# Shaping a helical minibinder for an aphid lipid-recognition protein

A loop phenylalanine, touched by both helices of the starting binder, stood out at this site on the MD-2-related lipid-recognition domain-containing protein of aphids (Aphididae). All structures and binding changes described here were computational predictions, not experimental observations.

Target sequence: MILFWIILGLLSLSESQKSFLPNLPAGEYRIVYDAVYNCKYSKNNLVEVNLYFSKKSNNMTEVKGNFTLHIPVDDDLNLEVNFSSWSLRGGWVKNSFVQNFDKMCTNLKMLAGKAWSPFVEAFHVPTNKCPIPKGTYTTKGIDVRVVDGNNFPKVFFYGKYKLEMKIKFKNNTLVGCEALEIRVVRPWELPNF

Starting binder, 63 residues: SMTEAMVFYYGPLKFVAENRIKEIEEMEEPSDEEKEELEILKAQLEIIKEELKINQEEFKRQQ

Computed backbone of the complex, before any changes:
Amino acid sequence: MILFWIILGLLSLSESQKSFLPNLPAGEYRIVYDAVYNCKYSKNNLVEVNLYFSKKSNNMTEVKGNFTLHIPVDDDLNLEVNFSSWSLRGGWVKNSFVQNFDKMCTNLKMLAGKAWSPFVEAFHVPTNKCPIPKGTYTTKGIDVRVVDGNNFPKVFFYGKYKLEMKIKFKNNTLVGCEALEIRVVRPWELPNF
Amino acid sequence: SMTEAMVFYYGPLKFVAENRIKEIEEMEEPSDEEKEELEILKAQLEIIKEELKINQEEFKRQQ
């Protein structure tokens, strides 16, 4: 128990010291949402996503658009999330971090966390529960900061990143794919505008 | 759950730390700043690994 408190104290000092050191690669951060788009190799998707970011002010970004489900989003689908870094030399690093989930709807709800209900409500989805039925769901805008209630890491590495979400049948057939590009920036950095 | 979400978000953090460590270790002549960064990254990576291990073990117990 005493050793545990010593370790926590050392972690706290290290974290504090990093906040004051110039040119630290990681630290306190905020997320700038740059783009959301369909993966280019994905065509004729049964899950169609037509979303975009709208900058309402220097401090506010909204997600707008629609998505169309030609099949329900349910737990017979699989979800693959691919995380990529932008390299120092330019271009997406070939080595990426991939996480796979069965029971797509249940796991997507879990990953969305506190953002699930605001998202479902903003798109006028008729249920808060899985499965999400077939249909076209449209929003006039939802503030991206609904995700701030989630338990993200307290520190992250500054840089440019991409998340690619692939929706698949159990036989690995791709039925939808959406890419999200973000920047992790220092809290005092101005948004691009 | 919160534990499951933490496992999801800490994976990318570990991945980025490991990639930057590898990049610096492969340098023939890293600067003094890069050497200091490497030590910070290694310490951060051990913290990330321990947090990830704790949360993965908790997640498995809840299955």

That phenylalanine, target Phe157, met Leu13, Val16 and Ala17 of the binder's first helix and Leu41 of its second. Binder Phe8, Pro12 and Phe15 covered an adjoining hydrophobic surface that included target Val81, Phe83, Phe97 and Phe101. This design served as the first lead.

## Round 1: Glu23Lys

Binder Glu23, in the first helix, had no lasting contact with the target. Reversing its charge was predicted to be beneficial, and the variant became the current lead.

Lys23 also lacked a steady partner. Elsewhere, the backbones of binder Ser1 and Glu4 gained hydrogen bonds to target Asn107 and Gln99, respectively, while some aromatic packing was lost. The contacts offered no direct explanation for the gain.

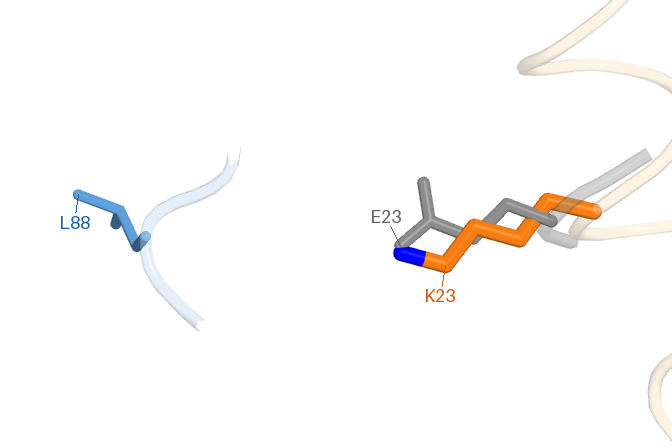
Glu23Lys near target Leu88, with the old side chain in gray, the new one in orange and the target in blue. These views use one predicted model apiece and draw its polar contacts as dashes; the text follows the consensus of the predictions, so the two can differ.

## Round 2: Arg20Met

Binder Arg20, in the first helix, rested against target Phe157 and hydrogen-bonded to the backbone of Tyr158. With methionine there, the modelled interface deteriorated, so arginine stayed.

Met20 touched target Pro25 and Phe157 in a shifted pose, without the hydrogen bond. Methionine can mimic arginine's nonpolar stem but not its hydrogen-donating tip, which probably helped position the helix.

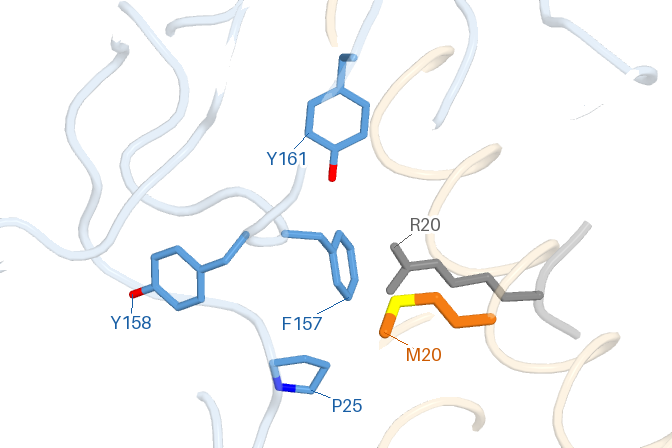
Arg20Met with target Pro25, Phe157, Tyr158 and Tyr161.

## Round 3: Ala5Ile and Asn55Thr

Binder Ala5, in the first helix, touched target Met110, whereas Asn55, in the second, had no persistent target contact. Together the substitutions were predicted to stabilize the complex, and both were carried forward.

Ile5 reached target Leu111 as well as Met110, while Thr55 remained unengaged. Fuller coverage of this hydrophobic patch was a plausible cause, although neither substitution was tested alone.

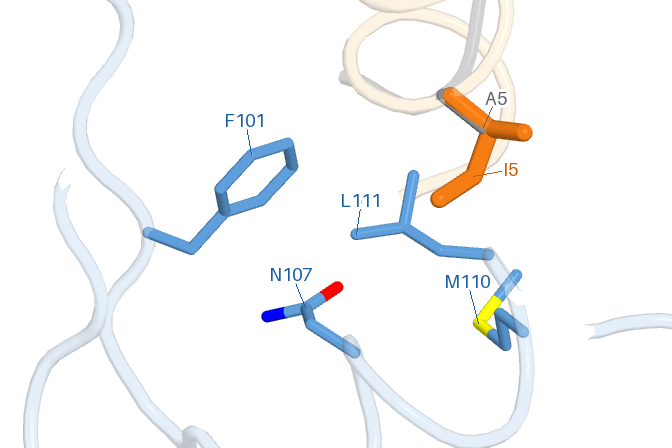
Ala5Ile with target Phe101, Asn107, Met110 and Leu111.

## Round 4: Lys23Glu

Binder Lys23, still without a regular partner, was changed back to glutamate. The reversal was predicted to be deleterious, and the current lead kept lysine.

This time Glu23 formed a salt bridge with target Arg89. However, binder Glu4 and Val7 lost their contacts with target Gln99, and binder Arg20 came off target Phe157, despite new packing elsewhere. A salt bridge must pay for displacing water and may not offset such rearrangements.

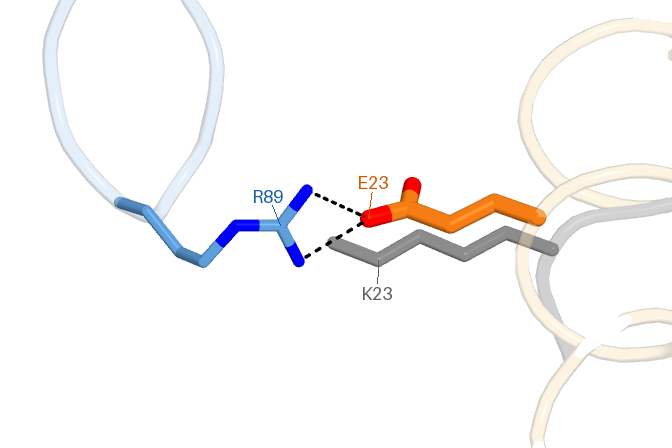
Lys23Glu with target Arg89.

## Round 5: Phe8Leu

Binder Phe8 lay against target Val81, Phe101 and Leu111, its backbone hydrogen-bonded to Gln99. Leucine was predicted to destabilize the complex and was not adopted.

Leu8 touched the same residues but lacked the hydrogen bond. A smaller, branched side chain probably filled this space less well than a flat ring, even with the same neighbors.

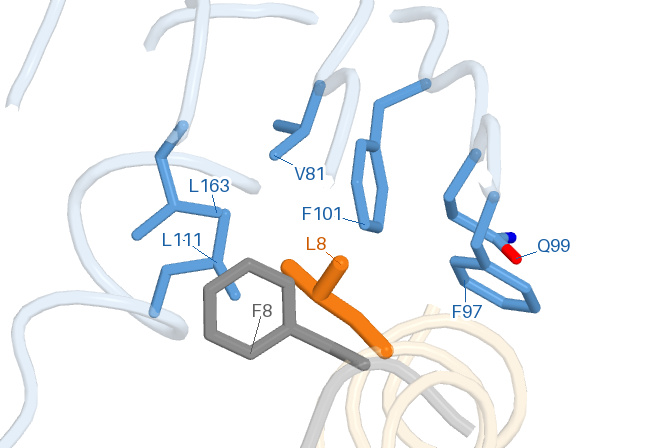
Phe8Leu with target Val81, Phe97, Gln99, Phe101, Leu111 and Leu163.

## Round 6: Phe8Val and Pro12His

Binder Phe8 was replaced again, together with Pro12, which sat a helical turn away among target Phe83, Phe97 and Phe156. The modelled interface deteriorated sharply, and the pair was discarded.

The variant could not be placed reliably, leaving no new contacts to interpret. Valine may have left a cavity, or the bulkier, polar histidine may have crowded the target's rings; the effects could not be separated.

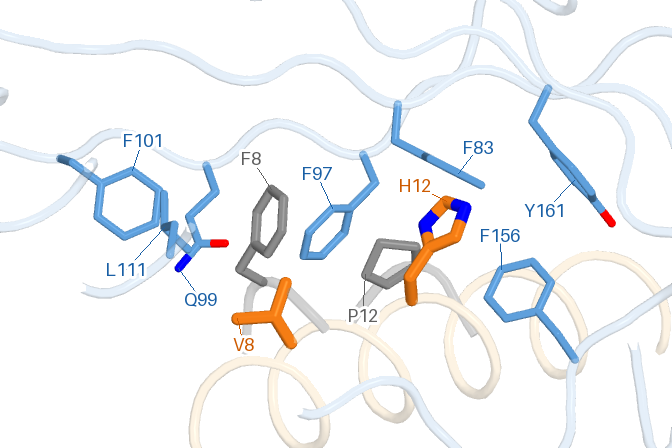
Phe8Val and Pro12His laid onto the earlier pose, with target residues including Phe83, Phe97, Phe101 and Phe156.

## Round 7: Phe8Ile and Leu13Phe

Another substitution of binder Phe8 accompanied one at Leu13, which contacted target Pro153, Val155, Phe156 and Phe157. The combination was predicted to be strongly deleterious, and the current lead stood.

No trustworthy binding geometry emerged. Isoleucine may have been a poor stand-in for the ring, or phenylalanine too large beside the target loop, but neither could be blamed individually.

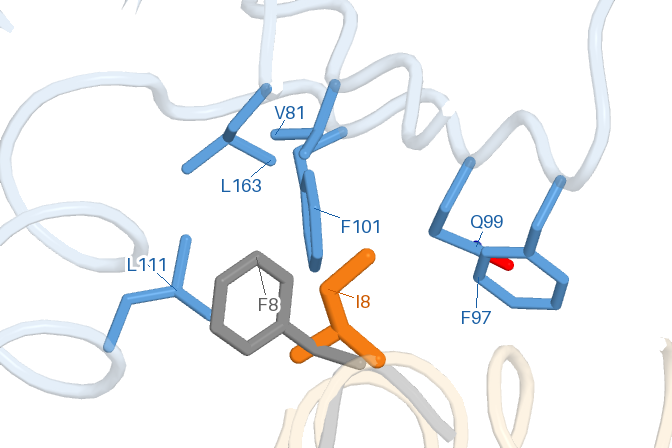
Phe8Ile with target Val81, Phe97, Gln99, Phe101, Leu111 and Leu163.

## Round 8: Pro12Ala

Binder Pro12, nestled against target Phe83, Phe97 and Phe156, was now replaced on its own. The modelled interface improved greatly, and alanine entered the current lead.

Ala12 kept those partners, but the binder shifted. Its Met2 reached target Asn151, its Met6 reached Pro153, and its Phe8 gained Phe83 while leaving Leu111. Binder Tyr9 gave up a hydrogen bond to the target Leu111 backbone. Proline lacks the amide hydrogen needed for regular helical bonding, so alanine probably let the helix settle more favorably while remaining small and nonpolar.

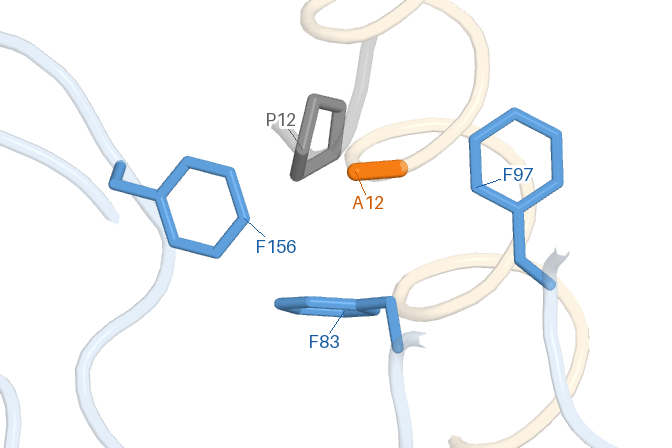
Pro12Ala with target Phe83, Phe97 and Phe156.

## Round 9: Phe8Leu

In the shifted pose, binder Phe8 contacted target Val81, Phe83, Phe97, Gln99, Phe101 and Phe152. Leucine in this setting was predicted to destabilize the complex severely, so phenylalanine remained.

The penalty exceeded that of round 5, and the variant's position on the target was uncertain. The binder had apparently come to depend more on the ring once additional aromatic residues surrounded it.

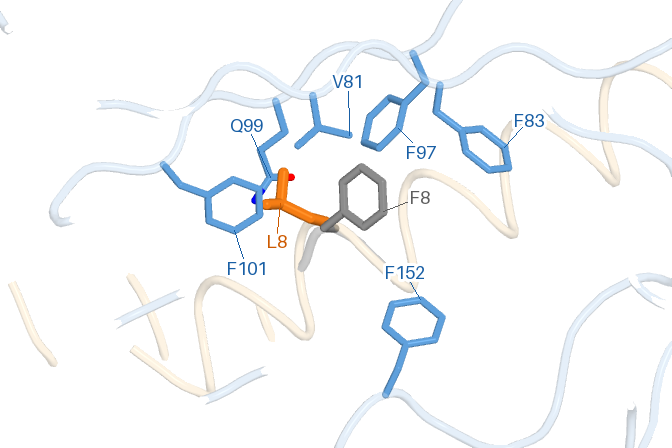
Phe8Leu laid onto the earlier pose, with target Val81, Phe83, Phe97, Gln99, Phe101 and Phe152.

## Round 10: Gln44Met

From the second helix, binder Gln44 only grazed target Pro25, Ala26 and Phe157. Methionine was predicted to be beneficial and was carried forward.

Met44 settled against target Phe157, and binder Tyr9 gained packing with target Val155. Exchanging a polar amide for a flexible, nonpolar chain of similar length probably suited the aromatic surface.

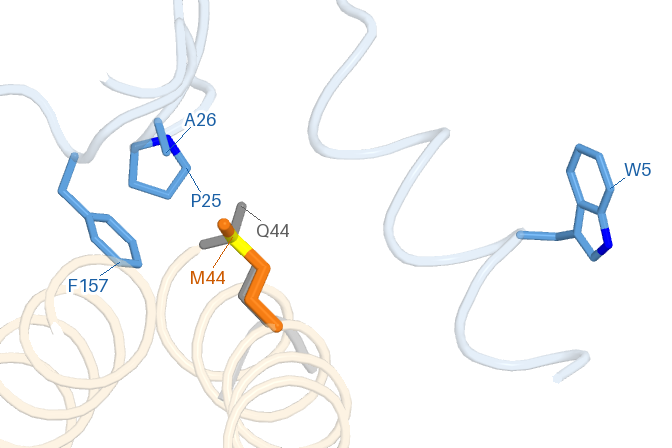
Gln44Met with target Trp5, Pro25, Ala26 and Phe157.

## Round 11: Glu4Ile

Early in the first helix, binder Glu4 leaned on target Phe101 and hydrogen-bonded to Asn107 and, through its own backbone, to Gln99. Isoleucine was predicted to be neutral and was not retained.

Ile4 kept only the contact with target Phe101. Either the hydrogen bonds contributed little, or added hydrophobicity compensated for them.

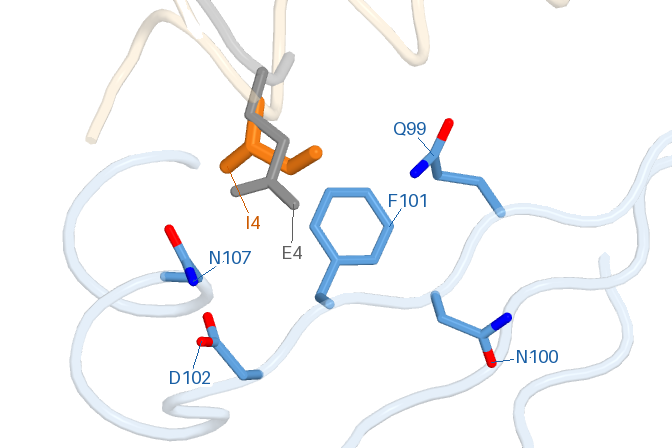
Glu4Ile with target Gln99, Asn100, Phe101, Asp102 and Asn107.

## Round 12: Glu51Ala

Binder Glu51, in the second helix, lightly brushed target Leu3. Shortening it to alanine left the modelled interface essentially unchanged, and the current lead stood.

Ala51 made no consistent target contact, suggesting a peripheral position with little to lose.

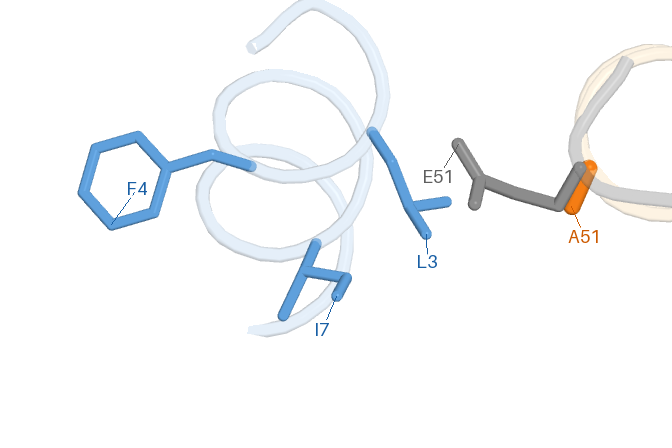
Glu51Ala with target Leu3, Phe4 and Ile7.

## Round 13: Glu4Ala

Binder Glu4, still engaging target Gln99, Phe101 and Asn107, was next trimmed to alanine. This was predicted neither to stabilize nor to destabilize the complex appreciably, so glutamate stayed.

Ala4 preserved its backbone bond to target Gln99 and its contact with Phe101, but lost Asn107. Together with round 11, this suggested that the side-chain hydrogen bond was dispensable.

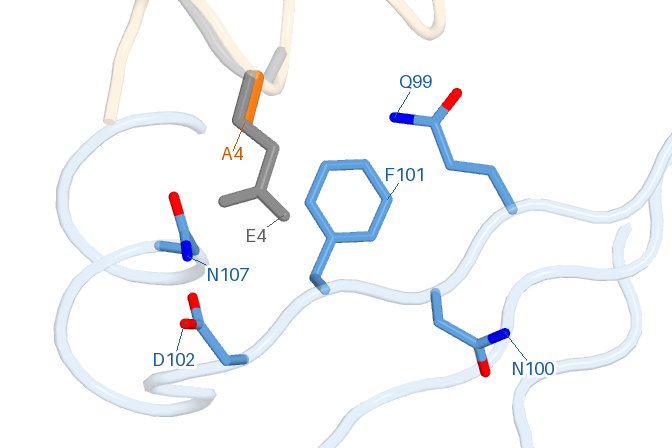
Glu4Ala with target Gln99, Asn100, Phe101, Asp102 and Asn107.

## Round 14: Phe15Asn

Binder Phe15 spread across target Phe83, Ser84, Asn95, Ser96 and Phe97. The predicted effect of asparagine was neutral, and the current lead was kept.

Asn15 still touched target Phe97 and hydrogen-bonded to the backbone of target Asn95, a residue that binder Asn19 now bonded to as well. At this partly polar edge, hydrogen bonds apparently made up for lost packing.

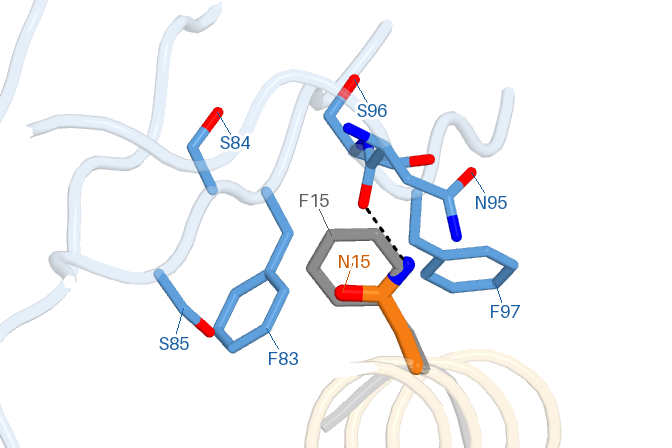
Phe15Asn with target Phe83, Ser84, Ser85, Asn95, Ser96 and Phe97.

## Round 15: Ile5Met and Glu50Asp

Binder Ile5 contacted target Met110, Leu111 and Phe152, while binder Glu50, in the second helix, had no stable target partner. With both replaced, the modelled interface fared about the same, and neither substitution was adopted.

Met5 kept those neighbors and added target Asn151; Asp50 stayed unengaged. Either hydrophobic residue seemed to suit position 5, although offsetting effects could not be excluded.

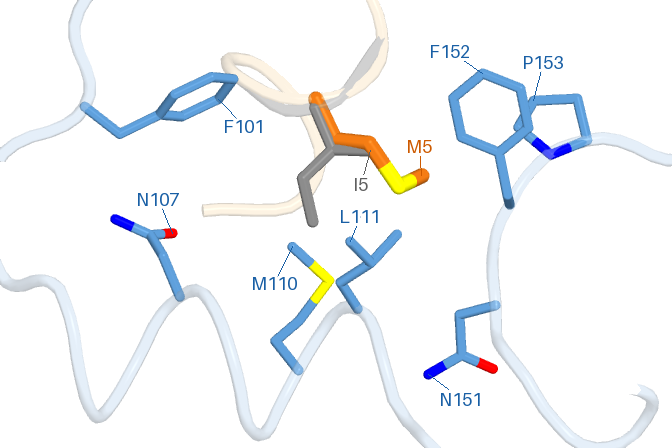
Ile5Met with target residues including Met110, Leu111, Asn151 and Phe152.

## What this target wants from a binder

The best design combined Ala5Ile, Pro12Ala, Glu23Lys, Gln44Met and Asn55Thr. Its interface was modelled with confidence and predicted to be far better than the starting one.

Final binder: SMTEIMVFYYGALKFVAENRIKKIEEMEEPSDEEKEELEILKAMLEIIKEELKITQEEFKRQQ

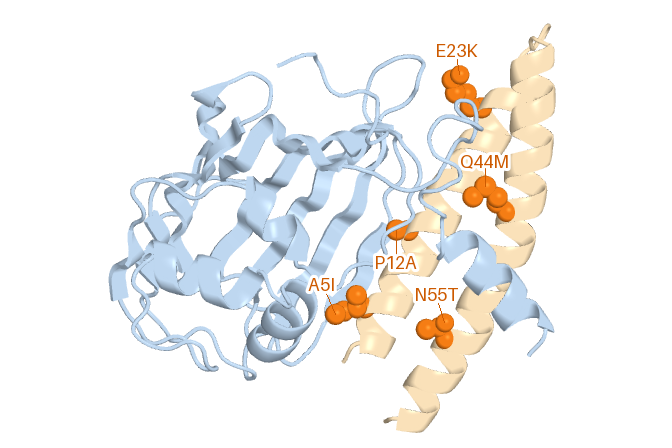
The final complex, with the target in pale blue, the binder in pale orange and side chains that differ from the start as orange spheres.

The predictions favored a first helix presenting a nonpolar face to the target's phenylalanines. On the binder, this meant an aromatic ring at position 8, a small, helix-friendly alanine at 12 and probably a larger hydrophobic residue at 5. Target Phe157 was best served by nonpolar neighbors from both binder helices, including Leu13, Val16, Leu41 and Met44. Hydrogen-bonding arginine was preferred at binder position 20, and lysine at 23 for less evident reasons.

Binder positions 4, 15 and 51 tolerated the substitutions tried. The predictions argued against leucine at 8, proline at 12, methionine at 20 and glutamate at 23. They also strongly disfavored pairing Val8 with His12, or Ile8 with Phe13.